Antibody variants against a grass DUF952 protein

A phenylalanine at the end of a helix marks this site on a DUF952 domain-containing protein from Poaceae, and both chains of an antibody Fv gather around its ring. All structures and binding effects here are computed, not observed.

Target: MAKPLPQEFVYRISTGDEWAELERTGCTLGGDLDRSTGCIHLSNLSQVKMTLKNFFLGRTDLYLLQIDTAMLADGLIYEASDDSNYFPHFYGPHRSFAPLLLSAVVKADKIELANNDFTSCLLDGAAL

Starting Fv: VH: EVQLVQSGAEVKKPGSSVKVSCKASGGTFSSYGISWVRQAPGQGLEWMGVILPWYGAWNYAQKFQGRVTITADESTSTAYMELSSLRSEDTAVYYCARINMDEILVDYWGQGTLVTVSS VL: NFMLTQPHSVSESPGKTVTISCTRSSGKIGNFYVQWYQQRPGSAPTTVIYENNKRPSGVPDRFSGSIDSSSNSASLTISGLKTEDEADYYCQSGGSFYNPRVFGGGTKLTVL

The two are predicted to dock like this:
Amino acid sequence: MAKPLPQEFVYRISTGDEWAELERTGCTLGGDLDRSTGCIHLSNLSQVKMTLKNFFLGRTDLYLLQIDTAMLADGLIYEASDDSNYFPHFYGPHRSFAPLLLSAVVKADKIELANNDFTSCLLDGAAL
Amino acid sequence: EVQLVQSGAEVKKPGSSVKVSCKASGGTFSSYGISWVRQAPGQGLEWMGVILPWYGAWNYAQKFQGRVTITADESTSTAYMELSSLRSEDTAVYYCARINMDEILVDYWGQGTLVTVSS
Amino acid sequence: NFMLTQPHSVSESPGKTVTISCTRSSGKIGNFYVQWYQQRPGSAPTTVIYENNKRPSGVPDRFSGSIDSSSNSASLTISGLKTEDEADYYCQSGGSFYNPRVFGGGTKLTVL
């Protein structure tokens, strides 16, 4: 599988609790997976849409964080474990496992359900 | 080659709990979903739930809500499914499945774990 | 909530073609990807079709999938039937608040 081209934005699906903690402290080292692997796991928009649509109908406490890739700079790397399934990972500068800063989050939008579909400004209004 | 290796068969009494493990051998759960599916004897496949460890997020079929807990331990590349308040109808083979989230593709299945619930 | 209905069994001779249907009871079949799984006796399932009509690596091209929006159904077609194709086949799709992923009831394929 070819590595994705760089995107203007990358995304994180967060619980309300995770988002509230990031808002409160100004930074995050993510959850258990992120800490054990030494990077913040992120997604492109198509990956978010597939996840929500196919597995997460019925969840009501989710936020979609839109993250400016320019703020992540060379700390953002697209990786796959076996030549497929590439995801954006934020390692921080020089793979230091730096926190993801609130300042890199350009928008946080609560994901709503309507008529068996997730809706949010970011999902409906995202331009290519 | 990736294999999903599940824990061995279990015999349980009604009212107890079971915890089935699913370890990735030759691969990882990093960037993948892990789903659990069961199959009662002579019956079809039944979806139980999924975990997406990188988001710290999960979802369960409503039938199992309140009785099932799906977790993952990245340090050992192991996922777990715990089902509580067992009844005879929970007798089944329990499978784990790794999901490529870009394609909604289950690329590997575990060998299955028979859980028998009998008094 | 919705159901995926499959015929309970189908049979066909080696070398022939069989089609297994998967009909969605509510909501549009085309709004969610359909997967197909093969399960040989005593074995775990394996994926034979994903994203309606794509094959994982190692699945022969005689397996194909399709969607028919007029009958609100998906189909698995197996051409050039071989005796090793004798198995149970399950479709799966999504789109329910209560059950994000739903399996069809399964179809036993016999190759005579």

Numbering runs sequentially along each chain, not by an antibody scheme, and that ring is target Phe55. Each mutant is made from, and compared with, the working design, the best so far.

Heavy-chain Y55G/I104N sends predicted affinity sharply down. Tyr55 in CDR-H2 lies against target Arg12 and Ile13 and hydrogen-bonds to Ser43, while Ile104 in CDR-H3 covers target Met50, Asn54 and Phe55. The mutant has no reliable placement, plausibly because two patches lose hydrophobic cover at once.

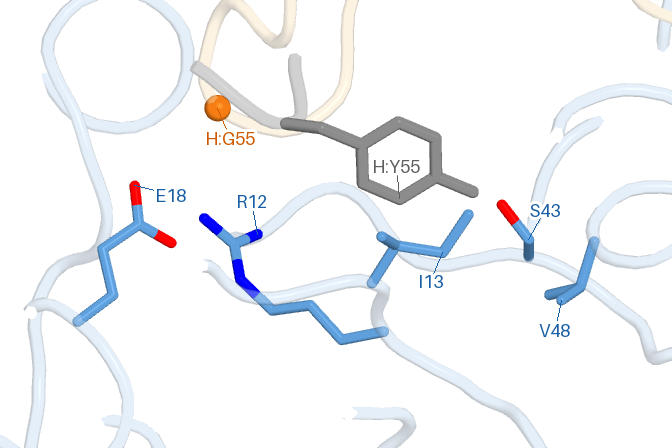
Heavy-chain Y55G overlaid on the earlier pose, with the old side chain gray, the new orange, and target residues including Arg12, Ile13 and Ser43 blue. Only one of the repeated predictions is pictured each time, with dashes for its possible hydrogen bonds; the discussion ignores those that don't recur across predictions.

With heavy-chain V50D, the modelled interaction is disfavored. This CDR-H2 valine rests on target Phe55. Where the aspartate would sit is uncertain, but burying a carboxylate against an aromatic ring is probably costly.

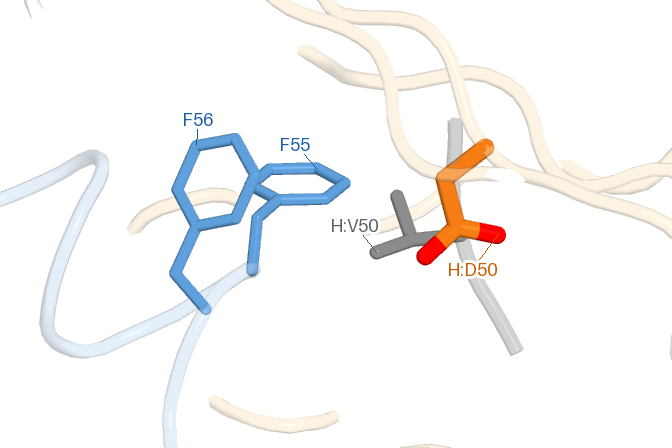
Heavy-chain V50D beside target Phe55 and Phe56.

I expect heavy-chain T28S with light-chain R101L to weaken binding. Thr28 only grazes target Ser81, whereas Arg101 in CDR-L3 hydrogen-bonds to the backbone and side chain of target Asn54 and leans on Phe55. Leucine cannot make those bonds, though without a trustworthy structure or separate mutants I can only suspect it.

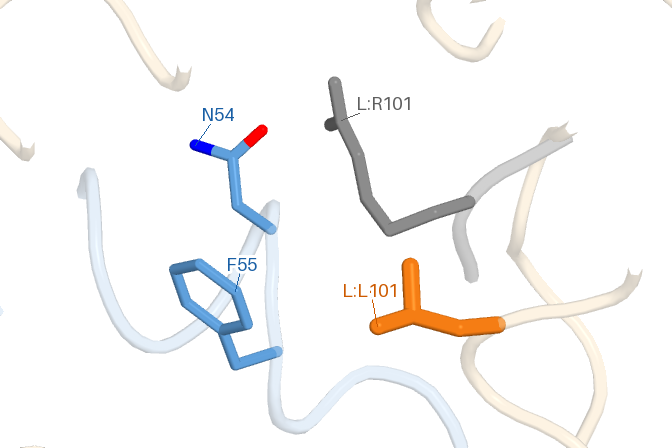
Light-chain R101L beside target Asn54 and Phe55.

Against the working design, heavy-chain Y32N/P53L lowers predicted affinity. Tyr32 in CDR-H1 hydrogen-bonds to target Asp82 and touches Asn85; Pro53 in CDR-H2 meets target Leu33. No clear binding mode emerges. Asparagine may fall short, and losing proline may loosen its loop.

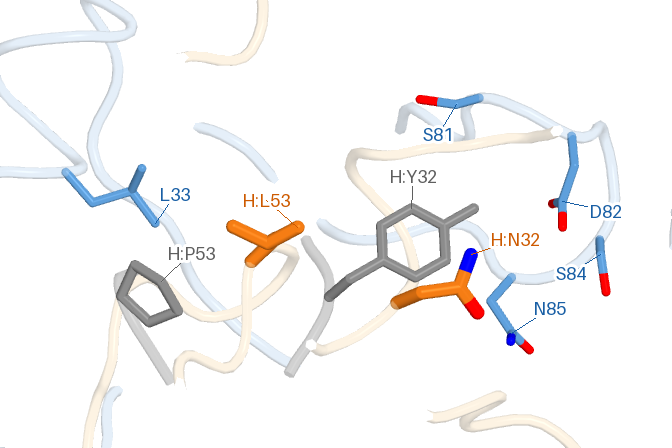
Heavy-chain Y32N/P53L with target Leu33, Asp82 and Asn85.

Applied to the same design, heavy-chain Y32L/G56K strongly disfavors modelled binding. Leucine cannot keep the hydrogen bond to target Asp82, and lysine replaces a CDR-H2 glycine that just brushes target Glu18. The complex is poorly defined, and either change could be responsible.

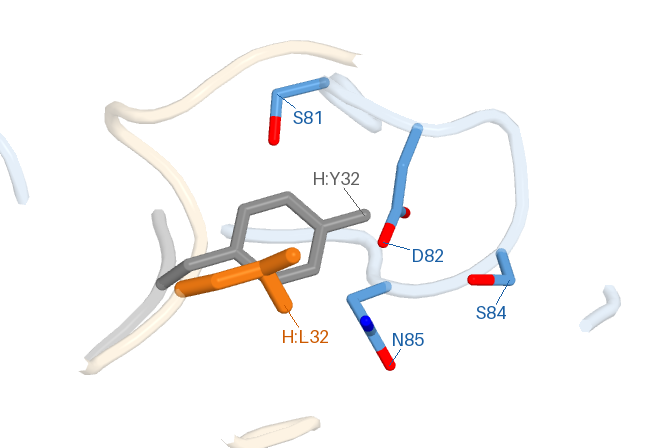
Heavy-chain Y32L near target Asp82 and Asn85.

The light-chain F97Y mutant is predicted to associate about as readily as the working design. This CDR-L3 ring keeps target Asn116 and trades Leu57 for Leu113, apparently an even exchange. The starting sequence stays.

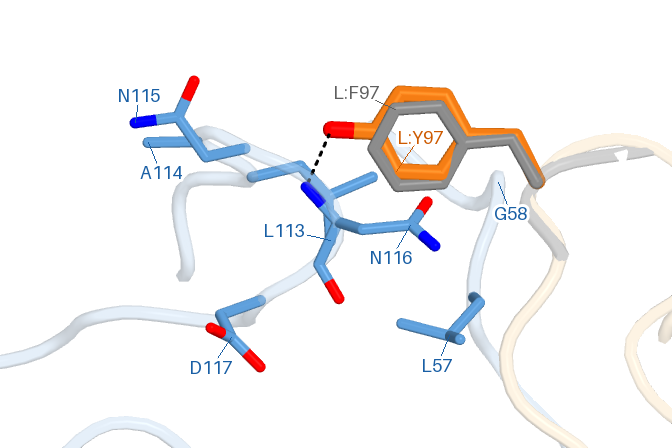
Light-chain F97Y among target Leu57, Leu113 and Asn116.

Heavy-chain Y55F with light-chain F97L sends predicted affinity up. The heavy-chain ring gives up target Arg12 and its hydrogen bond to Ser43, and now nestles against Ile13, Ser43 and Thr51. Light-chain residue 97 moves from target Leu57 and Asn116 to Gly58 and Leu113. Nonpolar packing may suit both spots, but I cannot divide the credit. Both changes enter the working design.

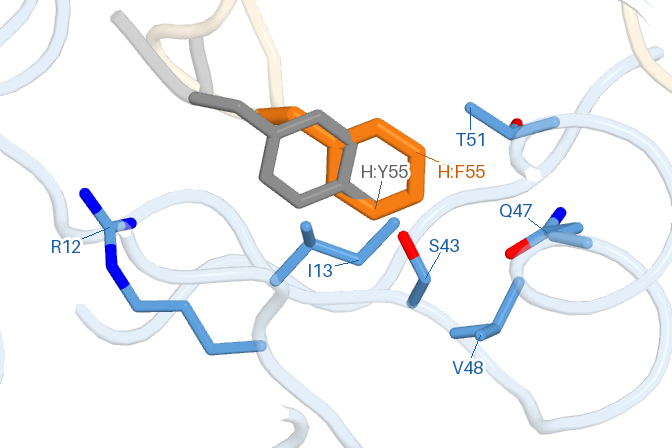
Heavy-chain Y55F with target Ile13, Ser43 and Thr51.

Under heavy-chain W58T/M101W, the computed interaction is less favorable. Thr58 loses the backbone hydrogen bond to target Arg59. In CDR-H3, residue 101 leaves target Thr51 and Phe55 for Gln47, Met50, Phe87 and Asn85, hydrogen-bonding to the last. Heavy-chain Leu52 picks up target Phe55, but contacts elsewhere with target His41, Leu57 and Phe87 lapse, suggesting a shifted fit.

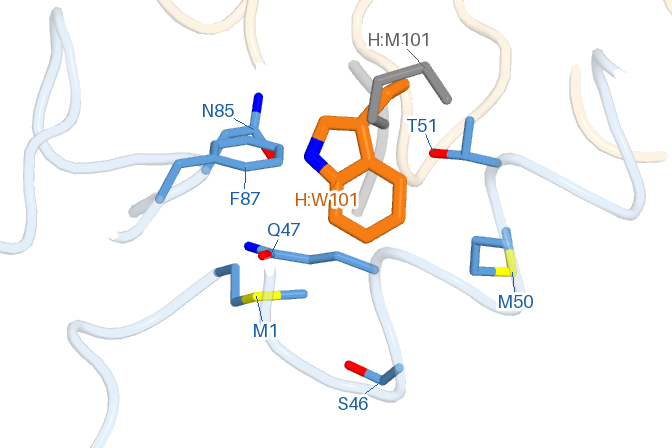
Heavy-chain M101W among target Gln47, Met50, Asn85 and Phe87.

I expect heavy-chain W58F to leave binding essentially unchanged. Its hydrogen bond to target Arg59 comes from the backbone and survives the swap. Heavy-chain Asp102 gains bonds to target Asn85, perhaps offsetting contacts lost at target Leu57 and Met50. The working design keeps its tryptophan.

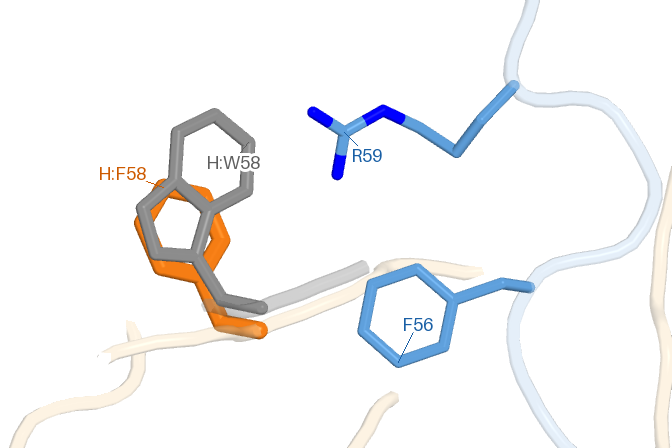
Heavy-chain W58F beside target Phe56 and Arg59.

Relative to the working design, heavy-chain M101A with light-chain S96W greatly lowers predicted affinity. Alanine lacks methionine's reach to target Thr51 and Phe55, while tryptophan adds bulk where serine scarcely meets target Leu57. A cavity or crowding could explain why no convincing complex forms.

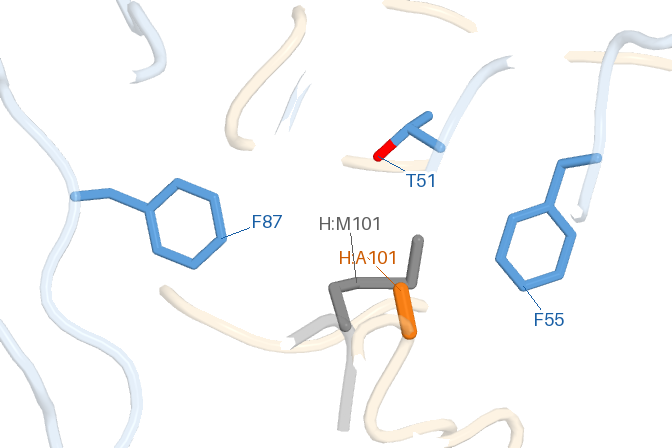
Heavy-chain M101A with target Thr51, Phe55 and Phe87.

Combining heavy-chain I51P with light-chain R101K strongly disfavors modelled binding. Ile51 has no consistent target contact, but proline could distort CDR-H2. Lysine keeps the charge yet lacks the flat guanidinium of the arginine that engages target Asn54 and Phe55. With the docking uncertain, both explanations stay open.

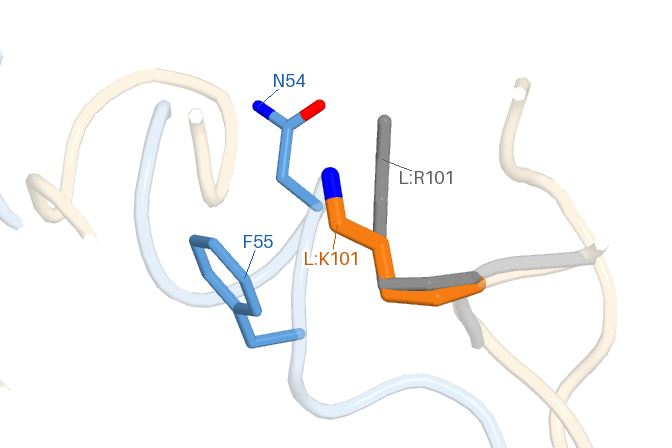
Light-chain R101K overlaid on the earlier pose, by target Asn54 and Phe55.

The heavy-chain A57I mutant is predicted to associate more readily than the working design. Alanine reaches only target Phe56, while isoleucine spans Phe56 and Ile13, probably filling spare hydrophobic space. Nearby, heavy-chain Val50 gains target Phe56, and heavy-chain Phe55 exchanges target Thr51 for Arg12 and Leu42. This change is carried forward.

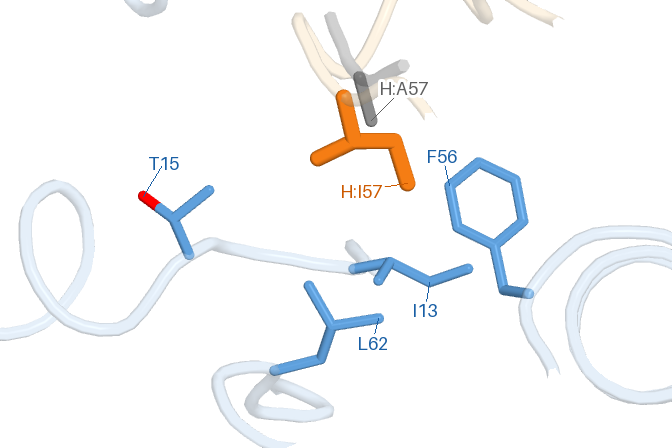
Heavy-chain A57I with target Ile13, Thr15, Phe56 and Leu62.

For heavy-chain W54T with light-chain F32Y, predicted affinity goes up. The smaller threonine still meets target His41, and the CDR-L1 tyrosine keeps target Lys53 but releases Leu57. Heavy-chain Asp102 gains packing against target Gln47, while heavy-chain Leu52 leaves target Thr51. These contacts do not readily explain the gain. Both changes are kept.

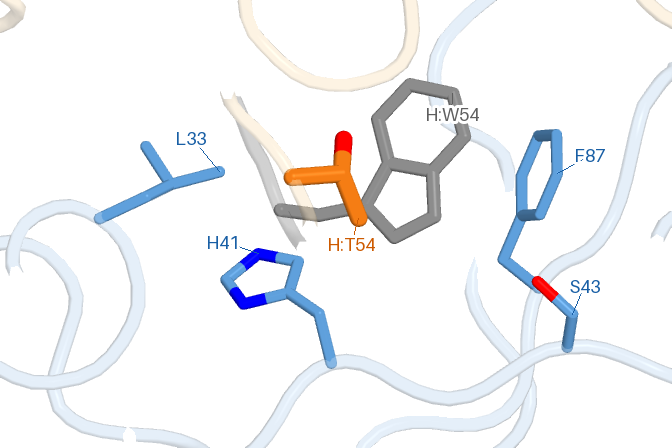
Heavy-chain W54T near target Leu33, His41 and Phe87.

With heavy-chain I99R, the modelled interaction is heavily disfavored. This CDR-H3 isoleucine presses on target Phe55. The mutant finds no dependable pose, probably because a long, charged side chain fits badly into the ring's nonpolar surroundings.

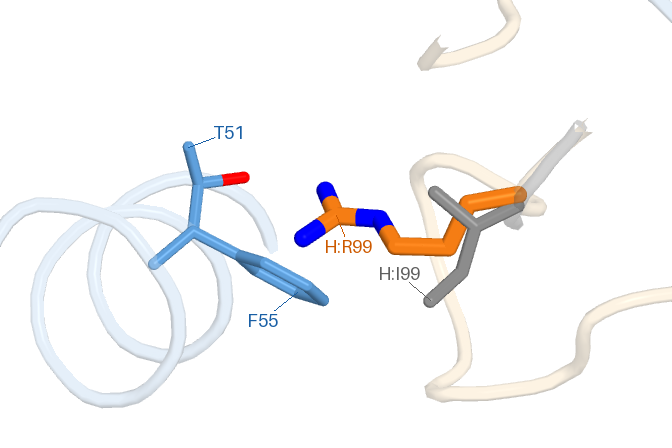
Heavy-chain I99R overlaid on the earlier pose, by target Thr51 and Phe55.

I expect heavy-chain G56M with light-chain L97Y to weaken binding severely. Leu97 sits against target Leu57 and Leu113, Gly56 has no steady partner, and the mutant cannot be placed with confidence. Tyrosine at 97 was tolerated in an earlier background, so I suspect the glycine, which may permit a tight turn.

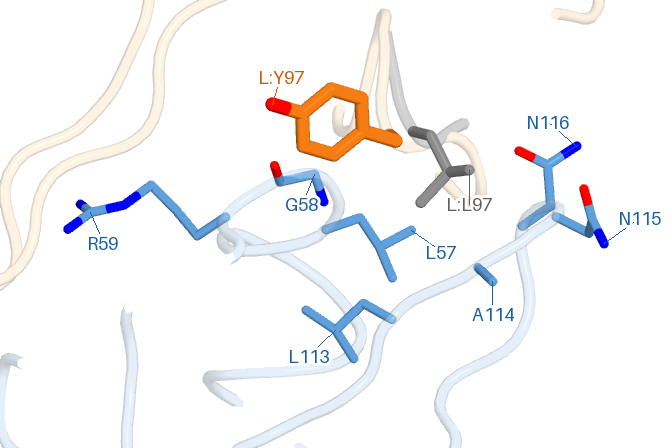
Light-chain L97Y overlaid on the earlier pose, near target Leu57 and Leu113.

Compared with the working design, light-chain G95R lowers predicted affinity drastically. This CDR-L3 glycine only skims target Leu57, so little contact is at stake. The new arrangement is unresolved, but arginine may crowd the interface or reshape the loop.

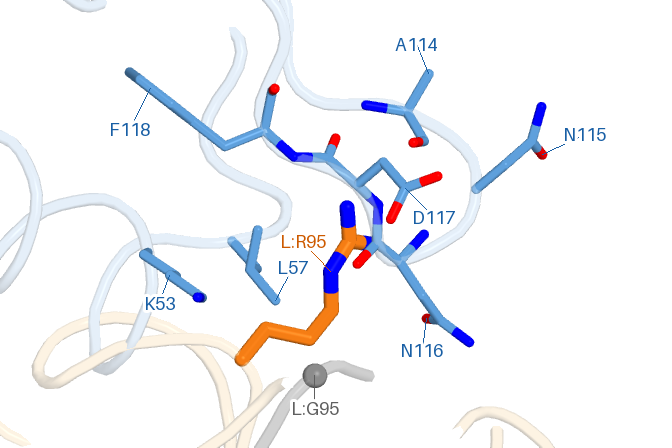
Light-chain G95R overlaid on the earlier pose, near target Lys53, Leu57 and Asn116.

Applied to the working design, heavy-chain G56E/N59F strongly disfavors computed binding. Asn59 hydrogen-bonds to the backbone of target Phe55 and Leu57 and lies against Phe56 and Arg59. A phenyl ring cannot supply those bonds, but Gly56 goes too, so the lack of a credible pose has no single assignable cause.

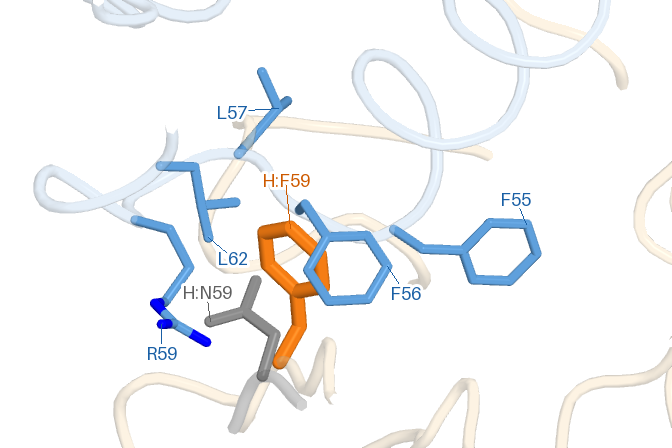
Heavy-chain N59F overlaid on the earlier pose, by target Phe55, Phe56, Leu57 and Arg59.

The best design overall carries heavy-chain W54T/Y55F/A57I and light-chain F32Y/F97L. It is predicted to bind far better than the start, with a confidently modelled interface.

Final Fv: VH: EVQLVQSGAEVKKPGSSVKVSCKASGGTFSSYGISWVRQAPGQGLEWMGVILPTFGIWNYAQKFQGRVTITADESTSTAYMELSSLRSEDTAVYYCARINMDEILVDYWGQGTLVTVSS VL: NFMLTQPHSVSESPGKTVTISCTRSSGKIGNYYVQWYQQRPGSAPTTVIYENNKRPSGVPDRFSGSIDSSSNSASLTISGLKTEDEADYYCQSGGSLYNPRVFGGGTKLTVL

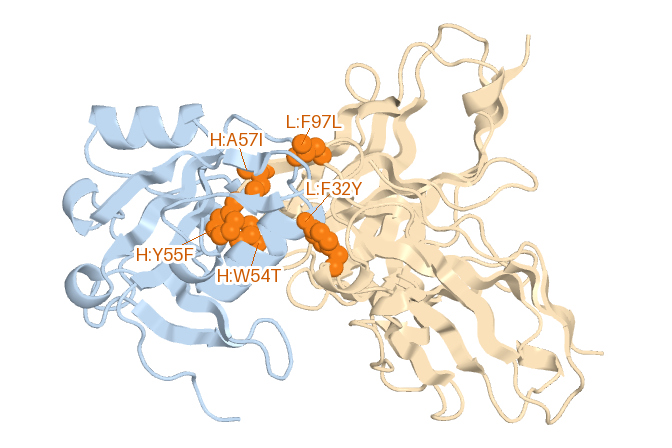
The final complex, target pale blue and antibody pale orange, with side chains that differ from the start as orange spheres.

The predictions favor a hydrophobic collar around target Phe55, built from heavy-chain Val50, Ile99, Met101 and Ile104 with light-chain Pro100. Beside it they favor particular polar groups: light-chain Arg101 for target Asn54, and heavy-chain Asn59 for the target backbone. Target Ile13 and Phe56 prefer isoleucine to alanine at heavy-chain 57, the only gain traced to a single change. Heavy-chain Phe55 with light-chain Leu97, and heavy-chain Thr54 with light-chain Tyr32, are supported as pairs.

The models argue against charge at heavy-chain 50 or 99, and against arginine in place of light-chain Gly95. Keeping heavy-chain Tyr32, Gly56 and Met101 also looks prudent, although the evidence for them, as for the two polar anchors, comes from mutants with a second change.